# Fitting a nanobody to a helix-hairpin-helix protein

A proline sits in a loop just beyond a helix of our target, a bacterial helix-hairpin-helix domain-containing protein. Its ring offers a small nonpolar surface between a nearby arginine and lysine.

The target sequence, possibly a single domain: MLIVSLSGMGFAADGQVDLNAGTAKELQQLPGVGKGLAKRIVDYRTANGPFKTVEDLIKVKGIGKKTFAKIQDRLTVGSSPQAASSE

The starting nanobody: QVQLQESGGGLVQAGGSLRLSCAVSGSISGIIYVGWYRQAPGKQREFVASIFSSGDTGYRDSVKGRFTISRDNAKNTVYLQMNSLKPEDTAVYYCNAVKSLSYSRYSSDDYWGQGTQVTVSS

Co-folded model of the target and the binder:
Amino acid sequence: MLIVSLSGMGFAADGQVDLNAGTAKELQQLPGVGKGLAKRIVDYRTANGPFKTVEDLIKVKGIGKKTFAKIQDRLTVGSSPQAASSE
Amino acid sequence: QVQLQESGGGLVQAGGSLRLSCAVSGSISGIIYVGWYRQAPGKQREFVASIFSSGDTGYRDSVKGRFTISRDNAKNTVYLQMNSLKPEDTAVYYCNAVKSLSYSRYSSDDYWGQGTQVTVSS
């Protein structure tokens, strides 16, 4: 089974949303993310490849540092930000 | 770990069609993304099409409406159907897979195939 659906793996269980596996509907669970912004997130990742870190969300038009600061604790990229950073 | 094998390339006349396959094997659990990229001689590798585990797809503007990405999870294969081919589509086509880690002890990894040549003659 190639490209296993990650829905149901608990990505939304504590209000967290996986930026790469989450659907546009699931992304709308984030405060300040409506239908338009959720679509921009999906469009960004389909055009640019999966997000490598949660901070990459700031690259999406309409998500600034203030919005990111409010939601960052509800984000994942399928692993912790520490595991995703190659510092 | 993860092996990607592209196939289906070849020589085709402008206006023709090809179907590329990316067969994925090995430790495939956690793959959330497969993308097609292409590289012509002397050019940078460029994005062509993508499919996410969510089912969402994306396309480079110049191929939109002509190319279709799809998947067959039973066969662990991602396809790129290329219609109305143009000489500008001539390139080596690569598939790329990205694993998402399910918890903090993992890092994400990119995997690339060896590529398949597509040549479109006018």
């Amino acid at each position: 089974m190639l490209i296993v659906s990650l829905s149901g793996m608990g990505f939304a269980a504590d209000g967290q949303v996986d930026l790469n596996a989450g659907t546009a509907k699931e992304l709308q669970q984030l405060p300040g993310v409506g239908k338009g912004l959720a679509k921009r997130i999906v469009d960004y990742r389909t055009a640019n490849g999966p997000f490598k870190t949660v901070e990459d969300l700031i690259k999406v038009k309409g998500i600034g540092k203030k919005t990111f600061a409010k939601i960052q604790d509800r984000l994942t990229v399928g692993s912790s930000p520490q595991a995703a950073s190659s510092e | 770990q993860v092996q990607l094998q592209e196939s289906g390339g070849g020589l085709v006349q402008a206006g023709g069609s090809l179907r590329l396959s990316c067969a994925v094997s090995g430790s495939i659990s956690g793959i959330i993304y497969v993308g097609w990229y292409r590289q012509a001689p002397g050019k940078q590798r460029e994005f062509v099409a993508s499919i996410f585990s969510s089912g969402d797809t994306g396309y480079r503007d110049s191929v939109k409406g002509r190319f279709t990405i799809s998947r067959d999870n039973a066969k662990n294969t991602v396809y790129l159907q290329m219609n109305s081919l143009k000489p500008e589509d001539t390139a080596v086509y690569y598939c790329n897979a990205v694993k998402s880690l399910s918890y903090s002890r993992y890092s994400s990894d990119d995997y690339w195939g060896q590529g398949t040549q597509v040549t479109v003659s006018s």

Every structure and binding effect described here is predicted by computation, not measured. Numbering runs sequentially along each chain, without an antibody scheme.

That proline is target P50, initially surrounded by binder I32 and Y33 in CDR1, F52 in CDR2 and V98 in CDR3. Each trial makes replacements in the parent sequence, meaning the best binder so far.

## Trial 1: S29F/S102R/Y106R

Binder S102 shares a backbone hydrogen bond with target G78, while S29 and Y106 have no steady partner. What do a phenylalanine in CDR1 and two arginines in CDR3 bring?

The prediction hardly moves, so the parent sequence stays. None of the new residues finds a lasting contact. Binder I32 trades target P50 for A21, while the G78 bond and the salt bridge from binder D110 to target K52 disappear.

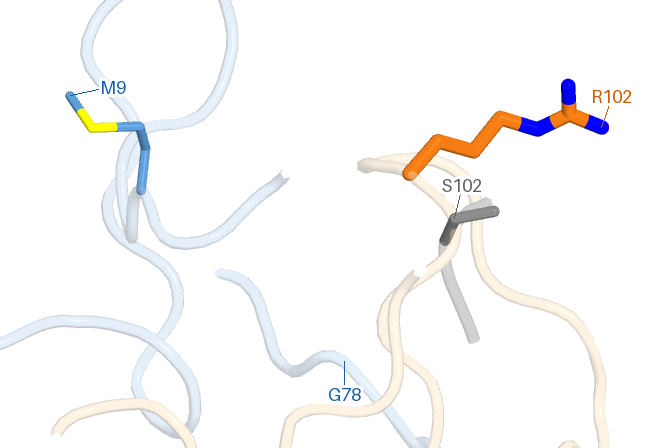
S102R near target M9 and G78, with the old side chain gray, the new one orange and target residues blue. These views use one predicted model apiece and draw its polar contacts as dashes; the text follows the consensus of the predictions, so the two can differ.

## Trial 2: Y33I/D56P/Y106F

Binder Y33 rests on target G49 and P50, and D56 in CDR2 touches target V42 and pairs with R45. What follows when both, along with the unengaged Y106, turn nonpolar?

There is no appreciable predicted change, and nothing is kept. The variant cannot be placed reliably, so contacts cannot explain why removing a salt bridge seems tolerated.

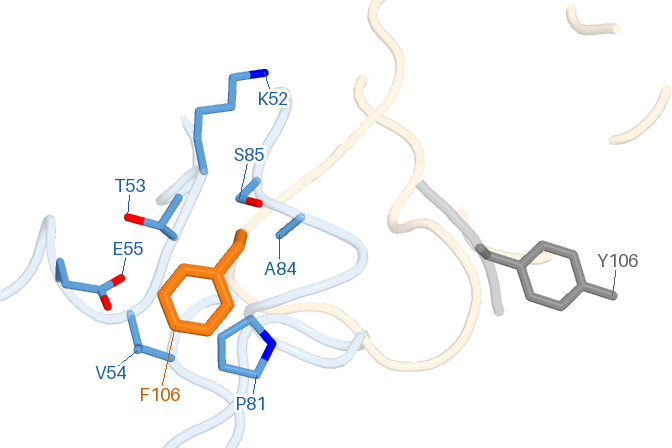
Y106F, laid onto the parent's pose, near target K52, T53, V54 and E55.

## Trial 3: V34T/S53G/S104N

Binder V34 in CDR1 leans on target I3, while S53 grazes the I3 region and S104 grazes target S80. How do threonine, glycine and asparagine fare here?

They bring a predicted loss, with no dependable pose. Threonine may put a hydroxyl where the target's isoleucine prefers hydrocarbon, though its effect is not isolated.

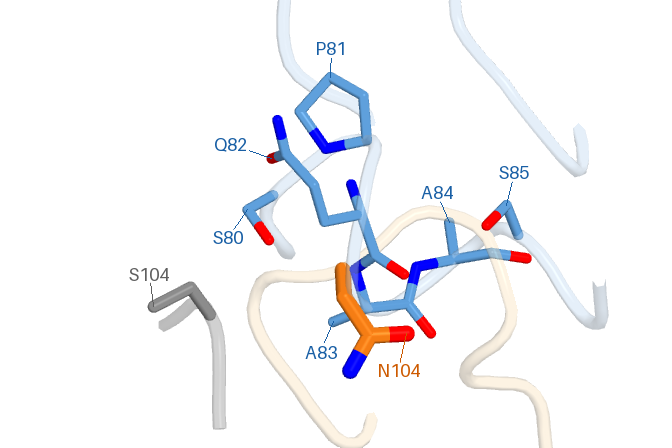
S104N, laid onto the parent's pose, beside target S80 through S85.

## Trial 4: I31L/F52Y/G58Y

Binder F52 nestles among target N20, R45, T46 and P50. I31 brushes target I3 and V4, and G58 brushes target T46. What if CDR2 takes two tyrosines and CDR1 a leucine?

A predicted loss follows, and the binder's placement is uncertain. One possibility is that a ring replacing glycine crowds the target helix at T46.

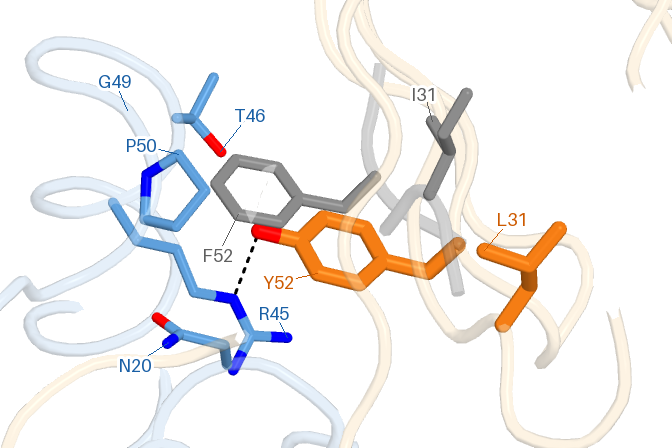
F52Y and I31L, with target N20, R45, T46 and P50.

## Trial 5: V34T/F52I/Y103W

Suppose that same F52 becomes isoleucine, V34 beside target I3 becomes threonine, and Y103, which skims target G78 and S79, becomes tryptophan. Which way does the prediction go?

The answer is a predicted loss, without a trustworthy pose. Isoleucine may cover target P50 less well than a flat ring, but V34T is also suspect, having now accompanied two losses.

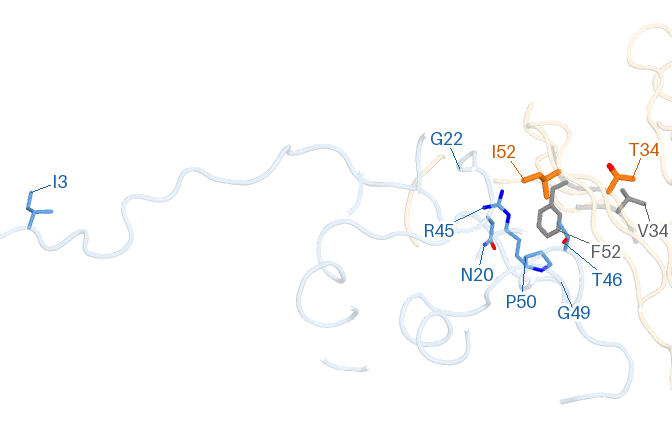
F52I and V34T, with target I3, N20, R45 and P50.

## Trial 6: S29F/Y33A/Y106R

Binder Y33 covers target G49 and P50, whereas S29 and Y106 hold nothing steadily. What happens if Y33 shrinks to alanine while S29F and Y106R return?

The result is a large predicted gain, and this becomes the parent sequence. The binder shifts, with A33 against target P50 and F29 still free. R106 packs against target V54 and bonds to its backbone, forms a salt bridge with E55 and hydrogen-bonds to Q72. Binder F47 reaches target N48 and G49, and binder Y59 pairs backbones with target T46, although some earlier contacts to T46 and P50 go.

Trial 1 also contains S29F/Y106R, yet its R106 finds no partner. The smaller residue at 33 plausibly permits a pose in which arginine can reach, though the absence of S102R may matter too.

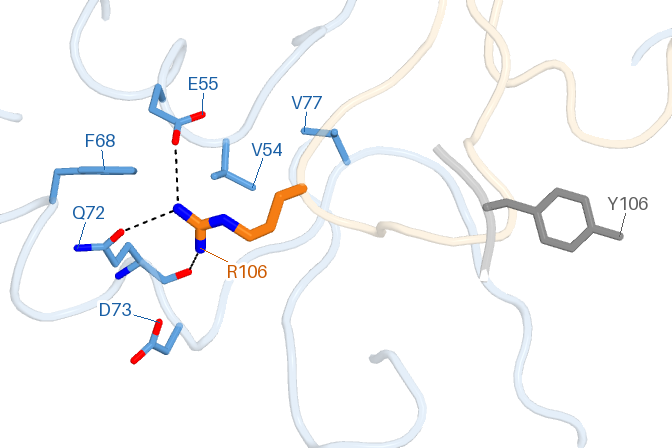
Y106R, with the old binder laid onto the new pose, near target V54, E55 and Q72.

## Trial 7: I31W/I32Q/Y59F

Binder I32 now lies against target N20 and G78, I31 grazes target L2 and I3, and Y59 holds the backbone of target T46. What comes of glutamine at 32, tryptophan at 31 and phenylalanine at 59?

Predicted binding stays about level, and the parent sequence stands. Q32 hydrogen-bonds to target D18, N20 and G78, F59 keeps the backbone bond, and W31 sits idle. New bonds appear elsewhere too, but binder V24 and N76 release target L2, perhaps cancelling the benefit.

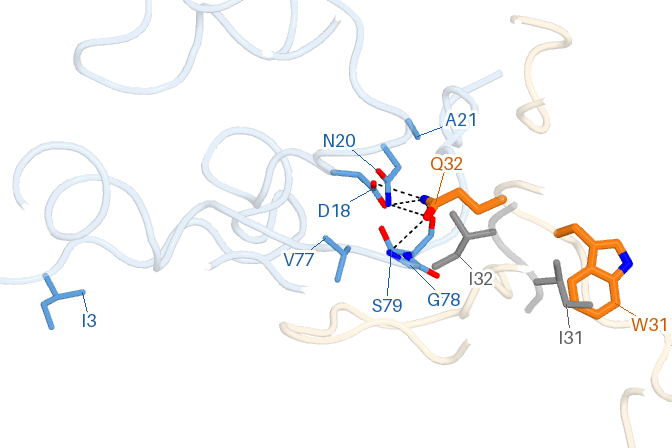
I32Q and I31W, with target I3, D18, N20 and G78.

## Trial 8: I51W/R105S/R106N

In CDR3, R105 engages target T76, V77 and S80, and R106 engages target V54, E55 and Q72. What if both become short and neutral while I51, just touching target I3, grows to tryptophan?

The predicted loss is large. In a shifted pose, S105 makes only glancing contacts, N106 keeps just the backbone bond to target V54, and W51 adds little. The shorter side chains probably lack the reach and charge this surface favors.

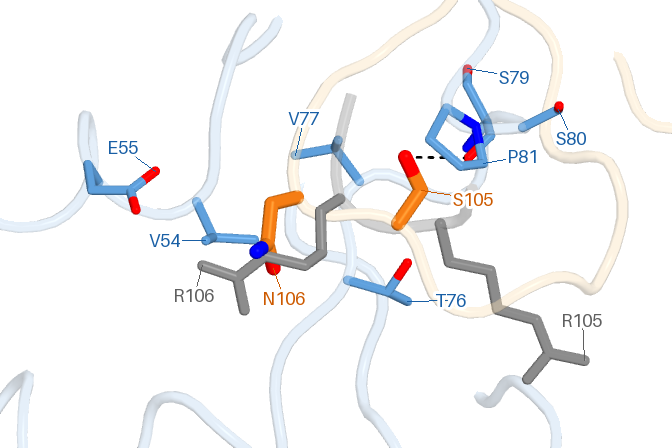
R105S and R106N, with target V54, E55, T76, V77 and S80.

## Trial 9: T57N/G58P/D110S

Binder T57 and G58 lightly touch target T46, and D110 in CDR3 forms a salt bridge with target K52. How do asparagine, proline and serine compare?

They produce a large predicted loss and no reliable pose. Serine cannot supply the charge, and proline may distort the backbone beside binder Y59, so either could be responsible.

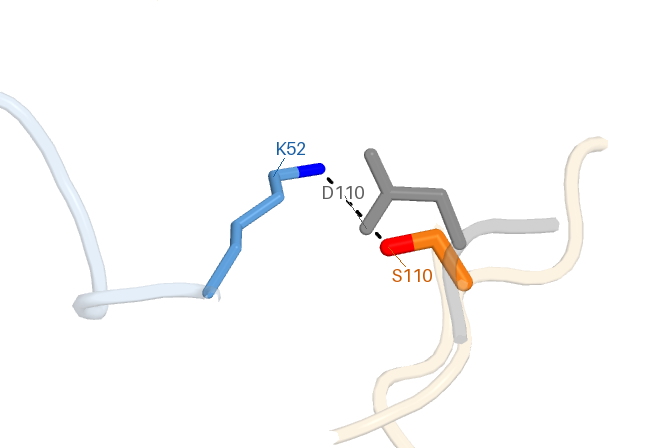
D110S beside target K52.

## Trial 10: I28M/S54I/R105Y

Binder I28 in CDR1 meets target M1 and L2, S54 has no stable partner, and R105 lies along target T76, V77 and S80. What do methionine, isoleucine and tyrosine do in their places?

A large predicted loss results, with the pose unresolved. Together with trial 8, this suggests that arginine suits the polar stretch facing position 105, although neither trial tests it alone.

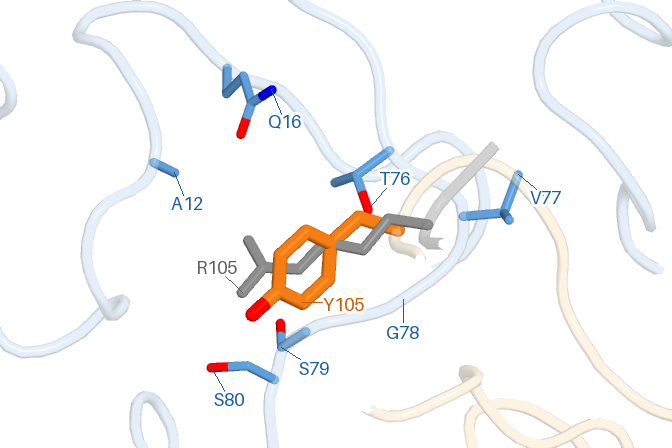
R105Y near target Q16, T76, V77 and S80.

## Trial 11: S54Y/R106Y/S107M

Binder R106 bridges to target E55, its neighbor S107 skims target K52, T53 and V77, and S54 is free. What if 54 and 106 take tyrosine and 107 methionine?

The design suffers a large predicted loss and cannot be placed with confidence. Removing the positive charge opposite target E55 is a likely contributor.

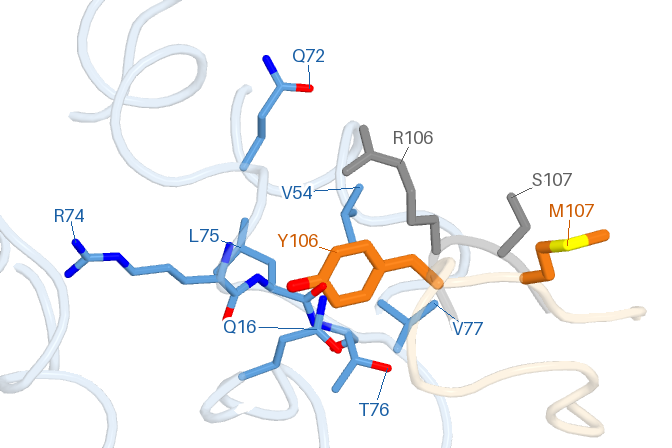
R106Y and S107M, laid onto the parent's pose, near target V54, Q72 and V77.

## Trial 12: F52Y/S100A/S108A

Binder F52 contacts target N20, R45 and P50. In CDR3, S100 rests on target G78, and S108 bonds to the backbone of target K52. What happens when 52 acquires a hydroxyl and both serines give theirs up?

This yields a predicted gain, and all three replacements enter the parent sequence. Y52 stays against target N20 and P50 and hydrogen-bonds to the R45 backbone. A108 retains its main-chain bond to target K52, A100 loosens from G78, and binder S107 settles on target T53.

The new hydrogen bond may help, but the credit is shared. F52Y also appears in the loss of trial 4, with different companions and an earlier parent.

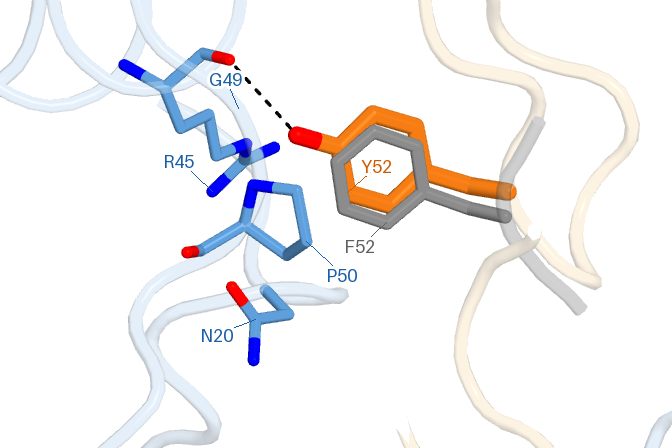
F52Y among target N20, R45, G49 and P50.

## Trial 13: F29I/Y103M/S107P

Binder F29 and Y103 have no lasting contacts, while S107 sits on target T53. How does the design respond to isoleucine, methionine and proline there?

It shows a large predicted loss. I29 and M103 only brush the target, and P107 still meets T53. Although binder R105 finds a salt bridge with target D73, R105 and R106 lose their backbone bonds to target V77 and V54. Proline's constrained backbone may pull its neighbors out of line.

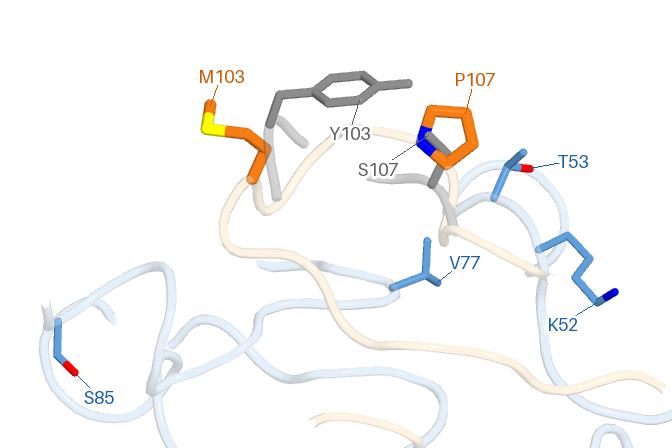
S107P and Y103M, with target K52, T53 and V77.

## Trial 14: I31L/Y52H/D110E

Binder Y52 holds target N20, R45 and P50, D110 pairs with target K52, and I31 is unengaged. What happens when each becomes a chemical relative?

The outcome is a predicted loss. E110 preserves the salt bridge and L31 remains free, but H52 merely grazes target N20 and A21, and binder V98 also leaves target P50. Poorer coverage of that proline seems the likeliest cause.

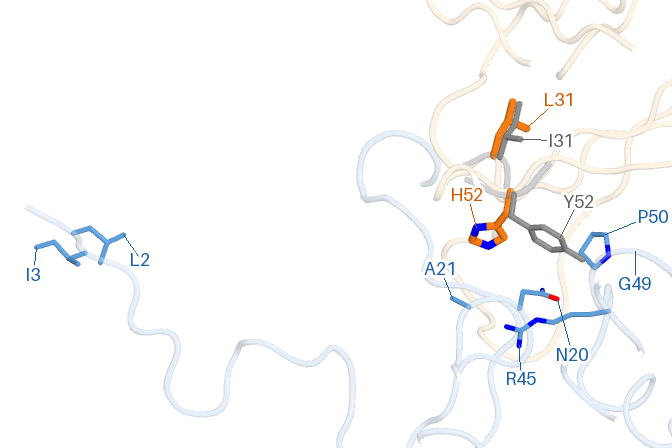
Y52H and I31L, with target N20, A21, R45 and P50.

## Trial 15: I31P/S53L/G58S

Binder I31 has no steady partner, and S53 and G58 scarcely reach target I3 and T46, respectively. What do proline, leucine and serine change?

They cause a large predicted loss. P31 and L53 hold nothing, S58 brushes target R45 and T46, and the pose shifts, breaking binder Y59's backbone bond to T46. These positions may matter through loop shape more than direct contact.

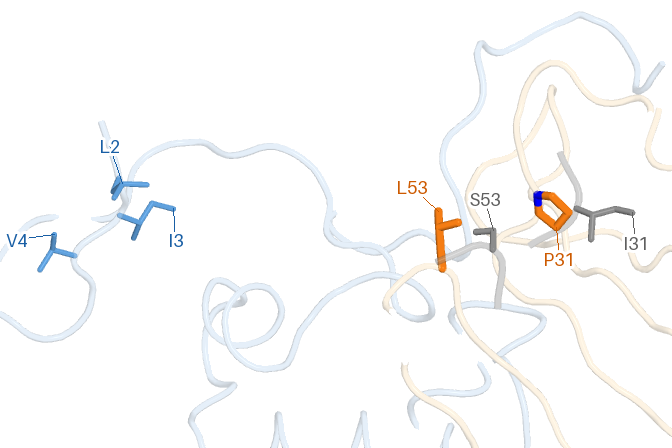
S53L and I31P, with target L2, I3 and V4.

## Trial 16: A100Q/R106Y/D110S

Binder A100 grazes target G78, while R106 and D110 pair with target E55 and K52. What if all three become polar but uncharged?

A large predicted loss follows. Q100 adds a hydrogen bond to target S79, Y106 keeps its contacts with target V54, and S110 still touches target K52. Both salt bridges and the bonds to target Q72 are gone, however, and the added hydrogen bonds apparently cannot compensate.

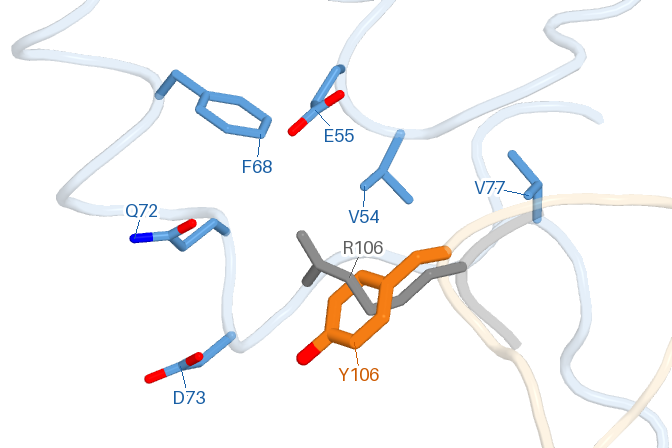
R106Y near target V54, E55, F68 and Q72.

## What this target wants

The best design comes from trial 12 and carries S29F/Y33A/F52Y/S100A/Y106R/S108A. It represents a large predicted gain over the start, with an interface modelled at moderate confidence.

Its sequence: QVQLQESGGGLVQAGGSLRLSCAVSGSIFGIIAVGWYRQAPGKQREFVASIYSSGDTGYRDSVKGRFTISRDNAKNTVYLQMNSLKPEDTAVYYCNAVKALSYSRRSADDYWGQGTQVTVSS

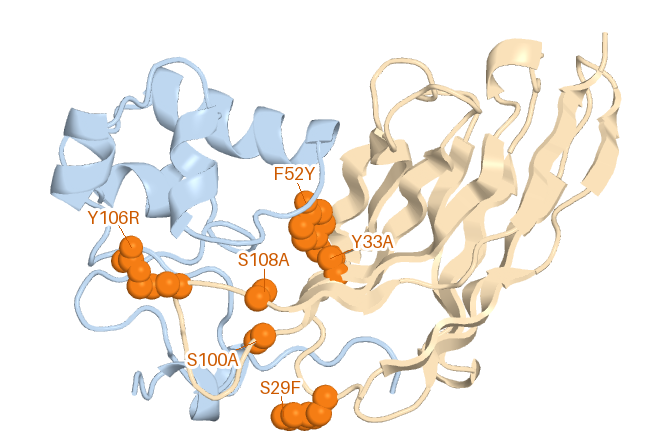
The final complex, with the target pale blue, the binder pale orange and side chains that differ from the start as orange spheres.

The predictions favor a CDR3 that combines backbone pairing with matched charges. Binder R105, R106 and A108 bond to the main chain of target V77, V54 and K52. Arginine at 105 reaches target Q16 and T76, arginine at 106 reaches target E55 and Q72, and an acid at 110 answers target K52.

Around target P50, they favor a small residue at binder 33, tyrosine at 52 and valine at 98. Binder F47 and the backbone of Y59 hold the adjoining target helix, while binder I28, R71 and N76 cover target L2 and I3.

They argue against neutralizing binder 105, 106 or 110, putting proline at 107, shrinking the ring at 52, or replacing G58, where all three substitutes accompany predicted losses. Because the replacements always come in groups, each preference remains an inference.